# Mutating a nanobody against PTS lactose/cellobiose transporter subunit IIA

The target is PTS lactose/cellobiose transporter subunit IIA.

Target sequence: MAINFEEISFGIVAMSGEARGLMMEAVQKSKMKLFDEANDLIRQSEDKLIEAEKKHMDAVVEEAQGIKHEFSILFVHAEDQLLTTQTLLLVAREFIELYKRIE

Starting nanobody, numbered sequentially along the chain: QVQLVESGGGLVQTGDSLRLSCAASGRTFDIYYEGWFRQAPGKERELVAAISAITDLTYYADFAKGRFTISRDNAKNMLYLRMSSLKPEDTAVYYCAATVMGFYGGIRPYEFYWGQGTQVTVSS

Backbone model:
């Protein structure tokens, strides 16, 4: 049975958005030198991002198995949200390390 | 193009450990996900574990959690799957897979590259 593209797309967008919020909060905590809190927020954001990536992987696997889906602007939007959030995670990690090194 | 070559399969006993390796070559910098899939006779190919090339976050199928570990050596372009506590139901052909960021717009959203597969057989 083919997966529900709209449902997974909404899930990806929602989880990516939650992860972004947590990442930005982590950067703010690191500006305040609250690194234990920042690291915990990053771990929470990673959990949300993992859930989003699993949903995305389900769609990718179906395409690999030959299940065709109609074009979905919502799914394209979801992929953009996921990719930009993945990139933000890399940047957030770097900011936290930078704040550790500056006085 | 990405080329993938698996190794490390074989016949083992229940409870044994085994490490699969996957050597990647070609245009490997475009890879978005890397992972391991398996396929038993008469069954559909199923995800075992994957790793994001961007974030290094890892994912495991429920049957693999706690028993299998995926890892990557970027310097060598190697992907590994360490399997422990093997059971007869783990018997399958294991495939290394990579996906590159595909063509969006509904034409060809993802490109998959697959290795030839390596047989893992777990006897009782």
């Amino acid at each position: 049975m083919a997966i529900n593209f709209e449902e997974i797309s909404f899930g990806i967008v929602a989880m990516s958005g939650e992860a972004r919020g947590l990442m930005m909060e982590a950067v703010q905590k690191s500006k305040m030198k609250l690194f234990d809190e920042a690291n915990d927020l990053i771990r929470q954001s990673e959990d949300k991002l993992i859930e989003a990536e699993k949903k995305h992987m389900d769609a990718v696997v179906e395409e690999a198995q030959g299940i065709k889906h109609e074009f979905s602007i919502l799914f394209v939007h979801a992929e953009d949200q996921l990719l930009t959030t993945q990139t933000l995670l890399l940047v957030a990690r770097e900011f936290i390390e930078l704040y550790k090194r500056i006085e | 193009q990405v080329q993938l070559v698996e190794s490390g399969g074989g016949l083992v006993q229940t409870g044994d450990s085994l490490r699969l390796s996957c050597a990647a070559s070609g245009r490997t910098f475009d890879i978005y996900y890397e992972g391991w899939f398996r396929q038993a006779p008469g069954k559909e190919r199923e995800l075992v574990a994957a790793i994001s090339a961007i974030t290094d976050l890892t994912y495991y199928a429920d049957f693999a959690k706690g028993r299998f570990t995926i890892s990557r050596d970027n310097a060598k372009n190697m992907l590994y799957l360490r399997m422990s506590s093997l059971k007869p139901e783990d018997t399958a052909v294991y495939y290394c897979a990579a996906t590159v960021m595909g063509f969006y717009g509904g034409i060809r959203p993802y490109e998959f590259y697959w290795g030839q597969g390596t047989q893992v057989t777990v006897s009782s």

Every structure and binding outcome here comes from computational prediction, not measurement.

## T55I and G105W

In the starting design, our first reference, the nanobody's T55 in CDR2 rests against target Q86 and L89 and makes a backbone hydrogen bond to R93. G105 in CDR3 only grazes target F71 and V76. Does a design with T55I and G105W gain or lose affinity?

Neither: predicted affinity is conserved, and the reference stays. I55 adds target L90 but loses the hydrogen bond, W105 reaches target E79, and the nanobody's I54 leaves Q86. The gains and losses may simply cancel.

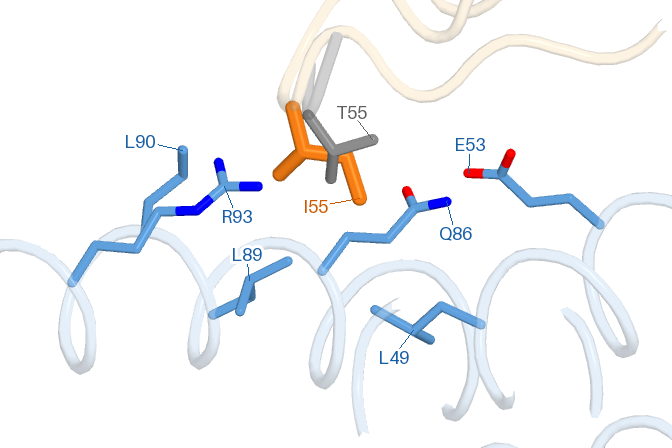
T55I near target Q86, L89, L90 and R93, with the old side chain in gray, the new one in orange and target residues in blue. Here and below, any dashes link polar atoms that lie close in one sampled model; the discussion ignores those that don't recur across predictions.

## I54L

I54, also in CDR2, lies against target Q86 and L90. Is binding increased, decreased or unchanged by I54L?

It is predicted to be unchanged, so the mutation is not kept. Leucine holds on to Q86 and lets go of L90, which suggests that a similarly sized hydrophobic side chain can do without that second contact.

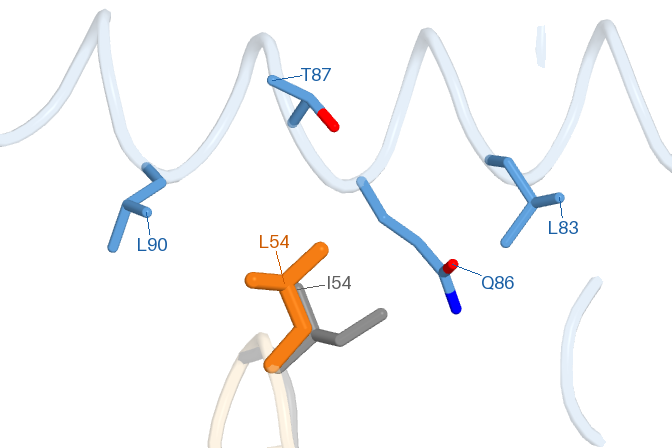
I54L with target L83, Q86, T87 and L90.

## F29E and Y33Q

In CDR1, F29 has no consistent contact with the target, while Y33 sits against target H56 and M57 and hydrogen-bonds to H56. Would binding suffer with F29E and Y33Q?

No, predicted binding improves, and this design becomes the reference. E29 makes no consistent contact either, and Q33 keeps only M57. In CDR3, R108 gains a salt bridge to target E63 and F112 reaches target V61. Meanwhile, the nanobody's Y32 leaves Q86 and its Y110 loses a hydrogen bond to H56. A smaller residue at 33 may let the loops settle differently, but neither mutation can be credited alone.

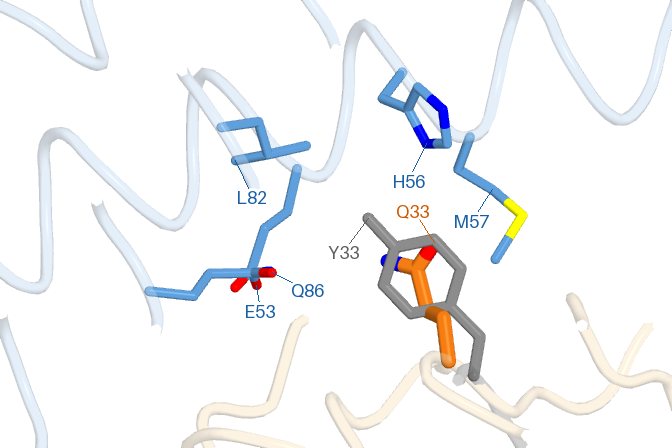
Y33Q with target E53, H56 and M57.

## Y59N

Y59 in CDR2 lies across target I50, E53 and K54 and hydrogen-bonds to the backbone of E53. Does Y59N give the target a stronger partner than the reference?

No, a weaker one in the prediction, and it is dropped. Asparagine hardly reaches those three residues, and the nanobody's F112 slips off V61. The short amide probably cannot replace tyrosine's combination of a broad ring and a polar tip.

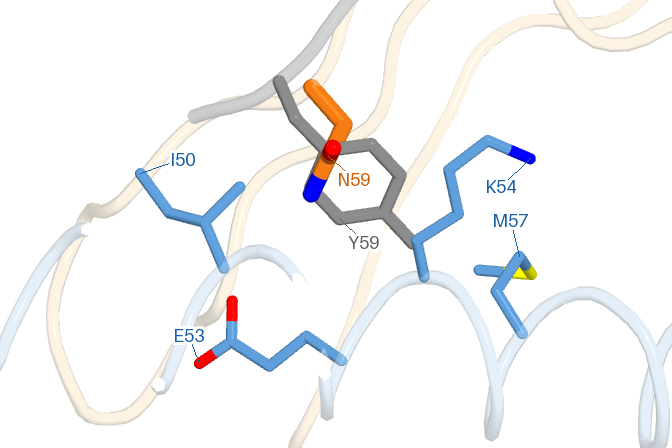
Y59N with target I50, E53, K54 and M57.

## I54W

The reference still has I54 against target Q86 and L90. What does I54W do to affinity?

Predicted affinity decreases, so isoleucine stays. Tryptophan touches target L83 in place of both former partners. The nanobody's Y32 regains Q86 and its I107 meets target F71, without making up the difference. Since leucine is tolerated here, the likely trouble is a ring too bulky to sit in the same spot.

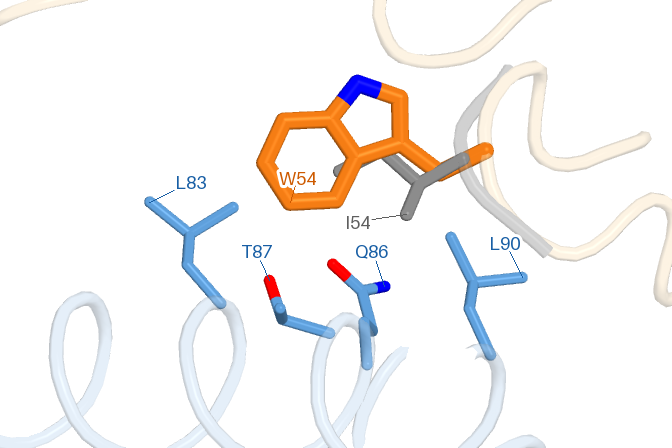
I54W with target L83, Q86, T87 and L90.

## I107E

I107 in CDR3 makes no lasting contact with the target in the reference. How is binding affected by I107E?

It isn't, really, according to the prediction, and the reference stands. Glutamate finds no partner either. This position appears to lie far enough outside the interface to accept a charge.

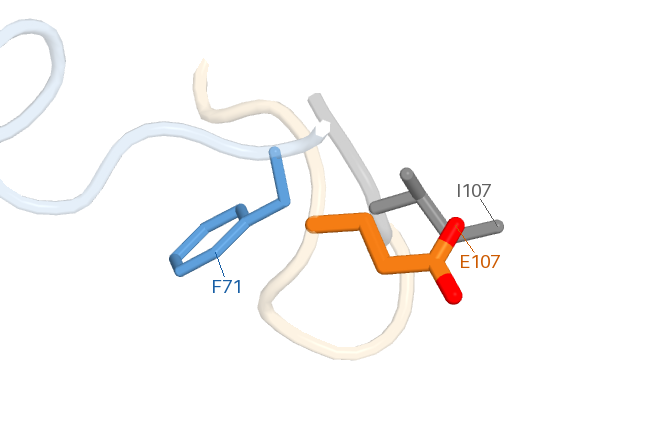
I107E and target F71.

## Q33F and L57N

The nanobody's Q33 touches target M57, and its L57, in CDR2, nestles against target E46, L49 and I50. Is affinity gained or lost with Q33F and L57N?

Predicted affinity is lost, and both mutations are discarded. F33 contacts target M57 and V60, while N57 gives up leucine's partners to hydrogen-bond with target E53. The whole nanobody shifts, and its T55 loses both L89 and the bond to R93. Removing a hydrophobic anchor from CDR2 could explain this, but so could the ring at 33.

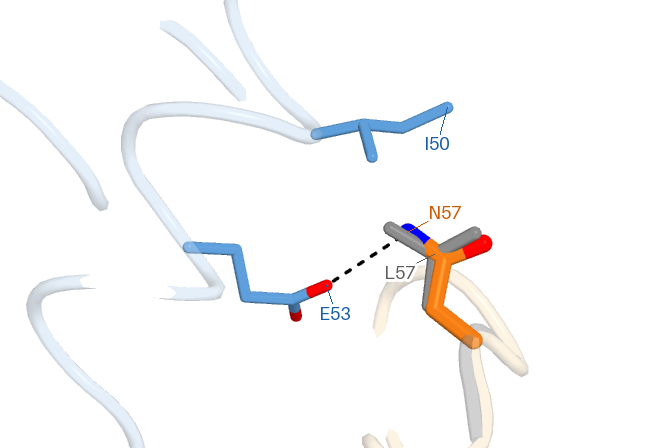
L57N with target I50 and E53, the old binder overlaid on the new pose.

## L57I and T99H

L57 again starts against target E46, L49 and I50, while T99 in CDR3 just brushes target V60. Do L57I and T99H increase binding, decrease it or leave it unchanged?

They decrease predicted binding sharply, and neither is kept. I57 retains E46 and I50 but not L49, and H99 presses against target H56. The nanobody's Q33 trades M57 for a hydrogen bond to E53, and its Y59 loses I50 and E53. Histidine may crowd the interface, or isoleucine's branching may disturb CDR2; this pair cannot tell us which.

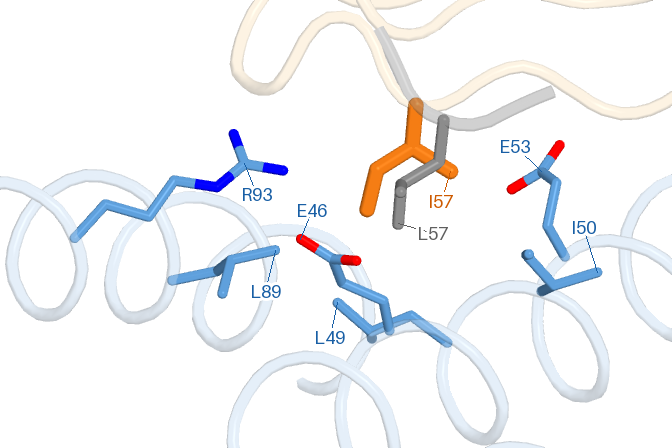
L57I with target E46, L49 and I50.

## F112L

F112 in CDR3 covers a hydrophobic patch formed by target V60, V61 and A64. Would F112L hurt binding?

Yes, binding is predicted to suffer, so phenylalanine remains. Leucine keeps V60 and touches E63, but leaves V61 and A64. New hydrogen bonds, from the nanobody's Y32 to target E79 and its E44 to target Q65, do not compensate. These small nonpolar side chains seem best covered by a wide, flat ring.

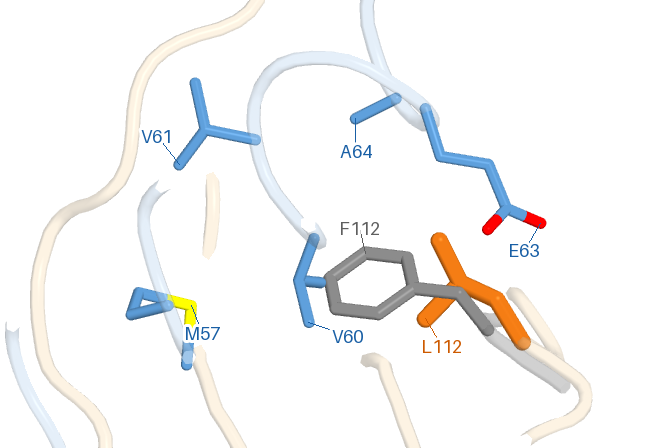
F112L with target V60, V61, E63 and A64.

## S52I

S52 in CDR2 makes only glancing contact with target E53 and Q86. Does S52I make the nanobody a stronger partner?

Yes, a stronger one by prediction, and this design is the new reference. Isoleucine fits against both E53 and Q86. The nanobody's Y32 now touches both as well and hydrogen-bonds to E53, although its Y110 leaves E79. Glutamate and glutamine have nonpolar stems beneath their polar ends, and isoleucine probably fills space against them that serine leaves empty.

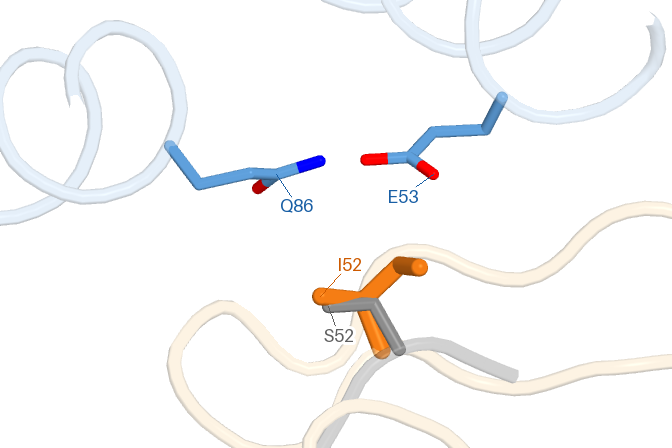
S52I with target E53 and Q86.

## I54E and T55D

In this reference, I54 touches target Q86. T55 lies against Q86 and L89, hydrogen-bonds to Q86 and bonds through its backbone to R93. What effect do I54E and T55D have on affinity?

Predicted affinity falls steeply, and the pair is rejected. The nanobody can no longer be placed on the target with confidence, so there are no new contacts to interpret. Target R93 might seem to invite an acid, but two adjacent negative charges would probably be costly to bury beside its L89 and L90.

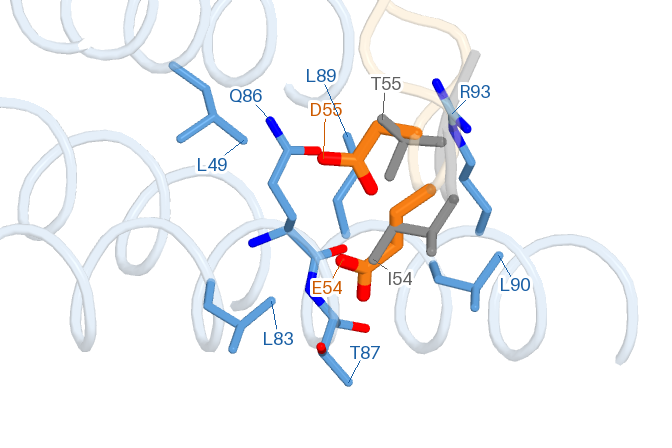
T55D and I54E near target Q86, L89, L90 and R93, the variant overlaid on the earlier design's pose.

## R108P

R108 in CDR3 forms a salt bridge with target E63 and a hydrogen bond to the backbone of H69. How does binding respond to R108P?

Hardly at all in the prediction, and the reference keeps arginine. Proline makes neither interaction and only skims E63. The salt bridge thus seems to contribute little, perhaps because water competes well for exposed charges.

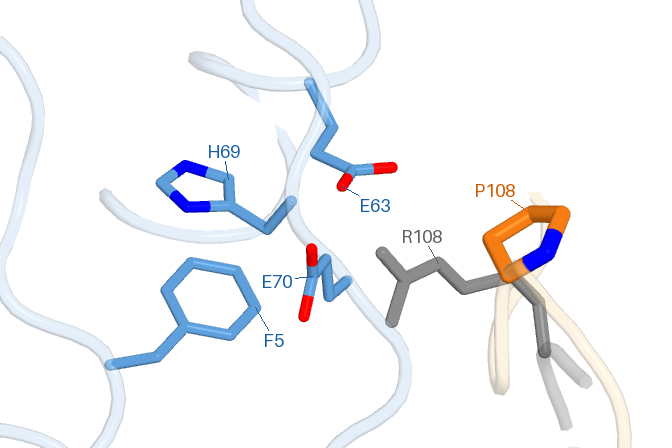
R108P with target E63, H69 and E70.

## M101N and Y110F

In CDR3, M101 contacts target H56 and E79, while Y110 lies against target V60 and F75 and hydrogen-bonds to E63. Do M101N and Y110F gain or lose affinity?

Neither: computed affinity holds, and the reference is unchanged. N101 has just a faint contact with target L83, while F110 moves onto H56 and E79. The ring may be filling in for methionine, which would make this part of the loop fairly adaptable.

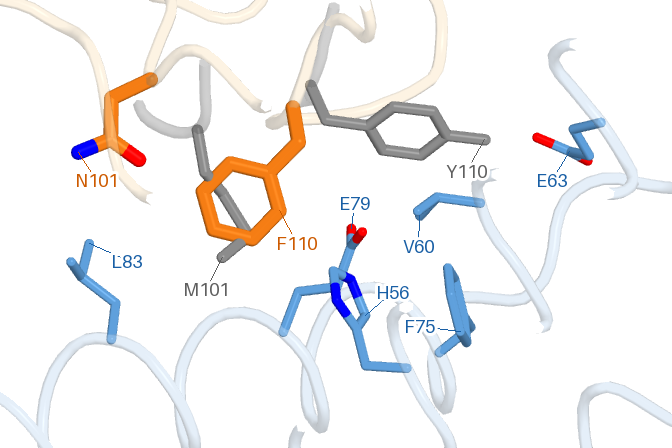
Y110F and M101N with target H56, V60, E63, F75, E79 and L83.

## Y59F

Y59 still spans target I50, E53 and K54, though it shows no hydrogen bond in the current reference. With Y59F, is binding increased, decreased or unchanged?

Predicted binding is greatly decreased, so tyrosine stays. Phenylalanine touches the same three residues, and the local contacts do not explain so large a drop. Farther away, the nanobody's Y32 loses E53 and its I52 loses Q86, while I54 picks up L90. The hydroxyl may suit the charged E53 and K54 and help keep the neighboring residues aligned.

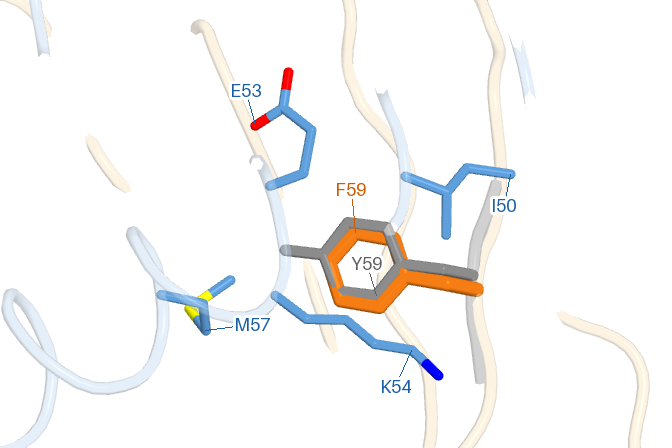
Y59F with target I50, E53, K54 and M57.

## Y32D

Y32 in CDR1 reaches target E53, L83 and Q86, with a hydrogen bond to E53. Would binding suffer from Y32D?

Yes, modelled binding weakens, and the mutation is dropped. Aspartate loses E53 and scarcely reaches L83 and Q86. The nanobody's T55 also loses its bond to Q86, and its M101 leaves H56 and E79. Aspartate is probably too short to bridge this surface, and its charge is a poor match for the nearby glutamate.

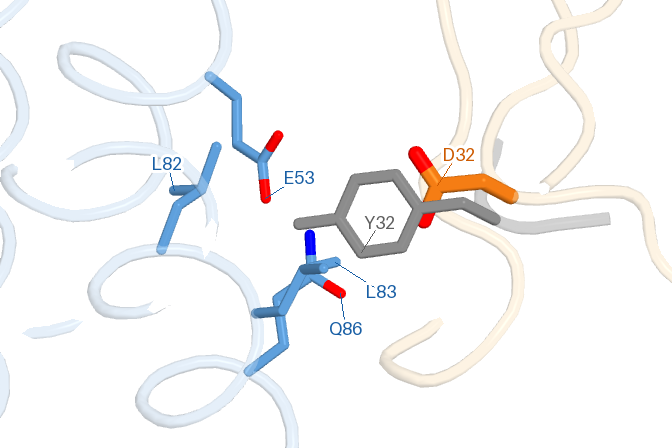
Y32D with target E53, L82, L83 and Q86.

## Y59I

The reference has Y59 stretched over target I50, E53 and K54. Does Y59I give the target a stronger partner?

No, a far weaker one is predicted, and it is not adopted. Isoleucine touches E53 and K54 but misses I50. The nanobody's Y32 and I52 again lose contacts with E53 and Q86, respectively, and its framework F37 leaves M57. With asparagine and phenylalanine also scoring worse, the site appears to need both tyrosine's ring and its hydroxyl.

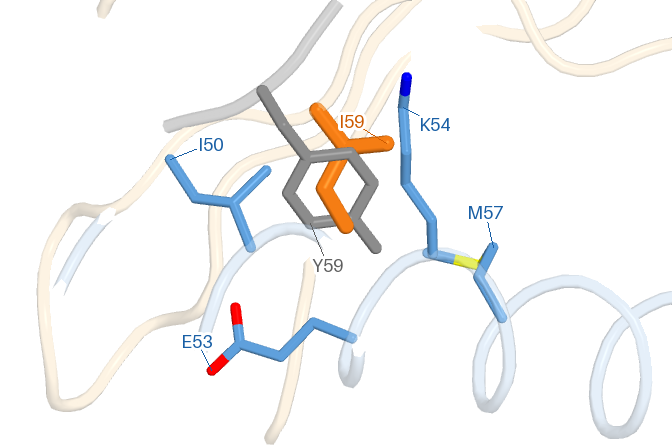
Y59I with target I50, E53, K54 and M57.

## Y110L

Y110 rests on target V60 and F75 and hydrogen-bonds to E63. What is the effect of Y110L on affinity?

There is no discernible effect on predicted affinity, and the reference stays. Leucine moves to target E79 and L83. Around it, the nanobody's M101 shifts to L83, I107 meets F71 and R108 meets F75. As in the design carrying Y110F, CDR3 seems able to find an equivalent set of contacts.

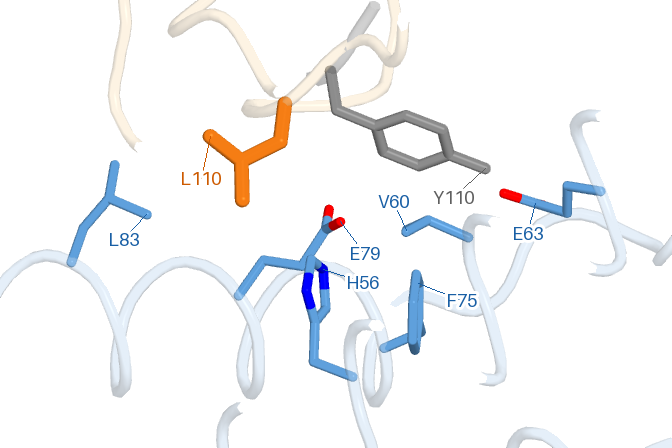
Y110L with target V60, E63, F75, E79 and L83.

## What the target wants from a binder

The best design carries F29E, Y33Q and S52I. Its predicted binding is far better than that of the starting nanobody, and its modelled interface is moderately confident.

Final sequence: QVQLVESGGGLVQTGDSLRLSCAASGRTEDIYQEGWFRQAPGKERELVAAIIAITDLTYYADFAKGRFTISRDNAKNMLYLRMSSLKPEDTAVYYCAATVMGFYGGIRPYEFYWGQGTQVTVSS

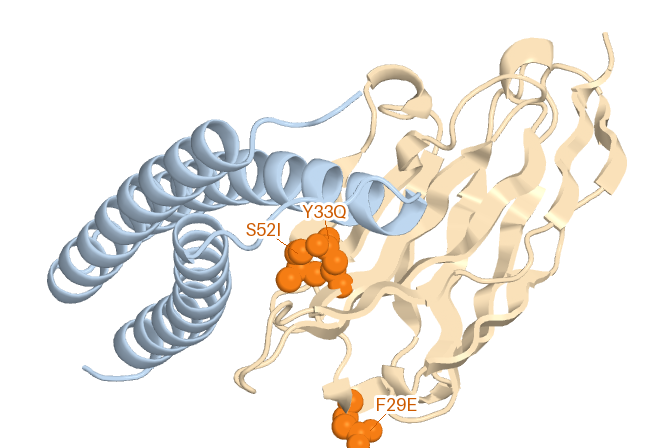
The final complex, with the target in pale blue, the nanobody in pale orange and the side chains that differ from the start as orange spheres.

The predictions favor close coverage of the target's helical face, especially around E53 and Q86. On the nanobody, that means isoleucine at 52 and tyrosine at 32, each reaching both residues. They also favor tyrosine specifically at 59, over target I50, E53 and K54, and phenylalanine at 112, over target V60, V61 and A64. Position 54 suits a medium-sized hydrophobic residue. Leucine at 57 and the E29/Q33 pair are worth keeping, though none of these is tested alone.

Nanobody positions 101, 107, 108 and 110 look more forgiving, and even the salt bridge to target E63 appears dispensable. The predictions argue against tryptophan at 54, paired acids at 54 and 55, aspartate at 32, leucine at 112 and every replacement tried for Y59, even one that removes only its hydroxyl.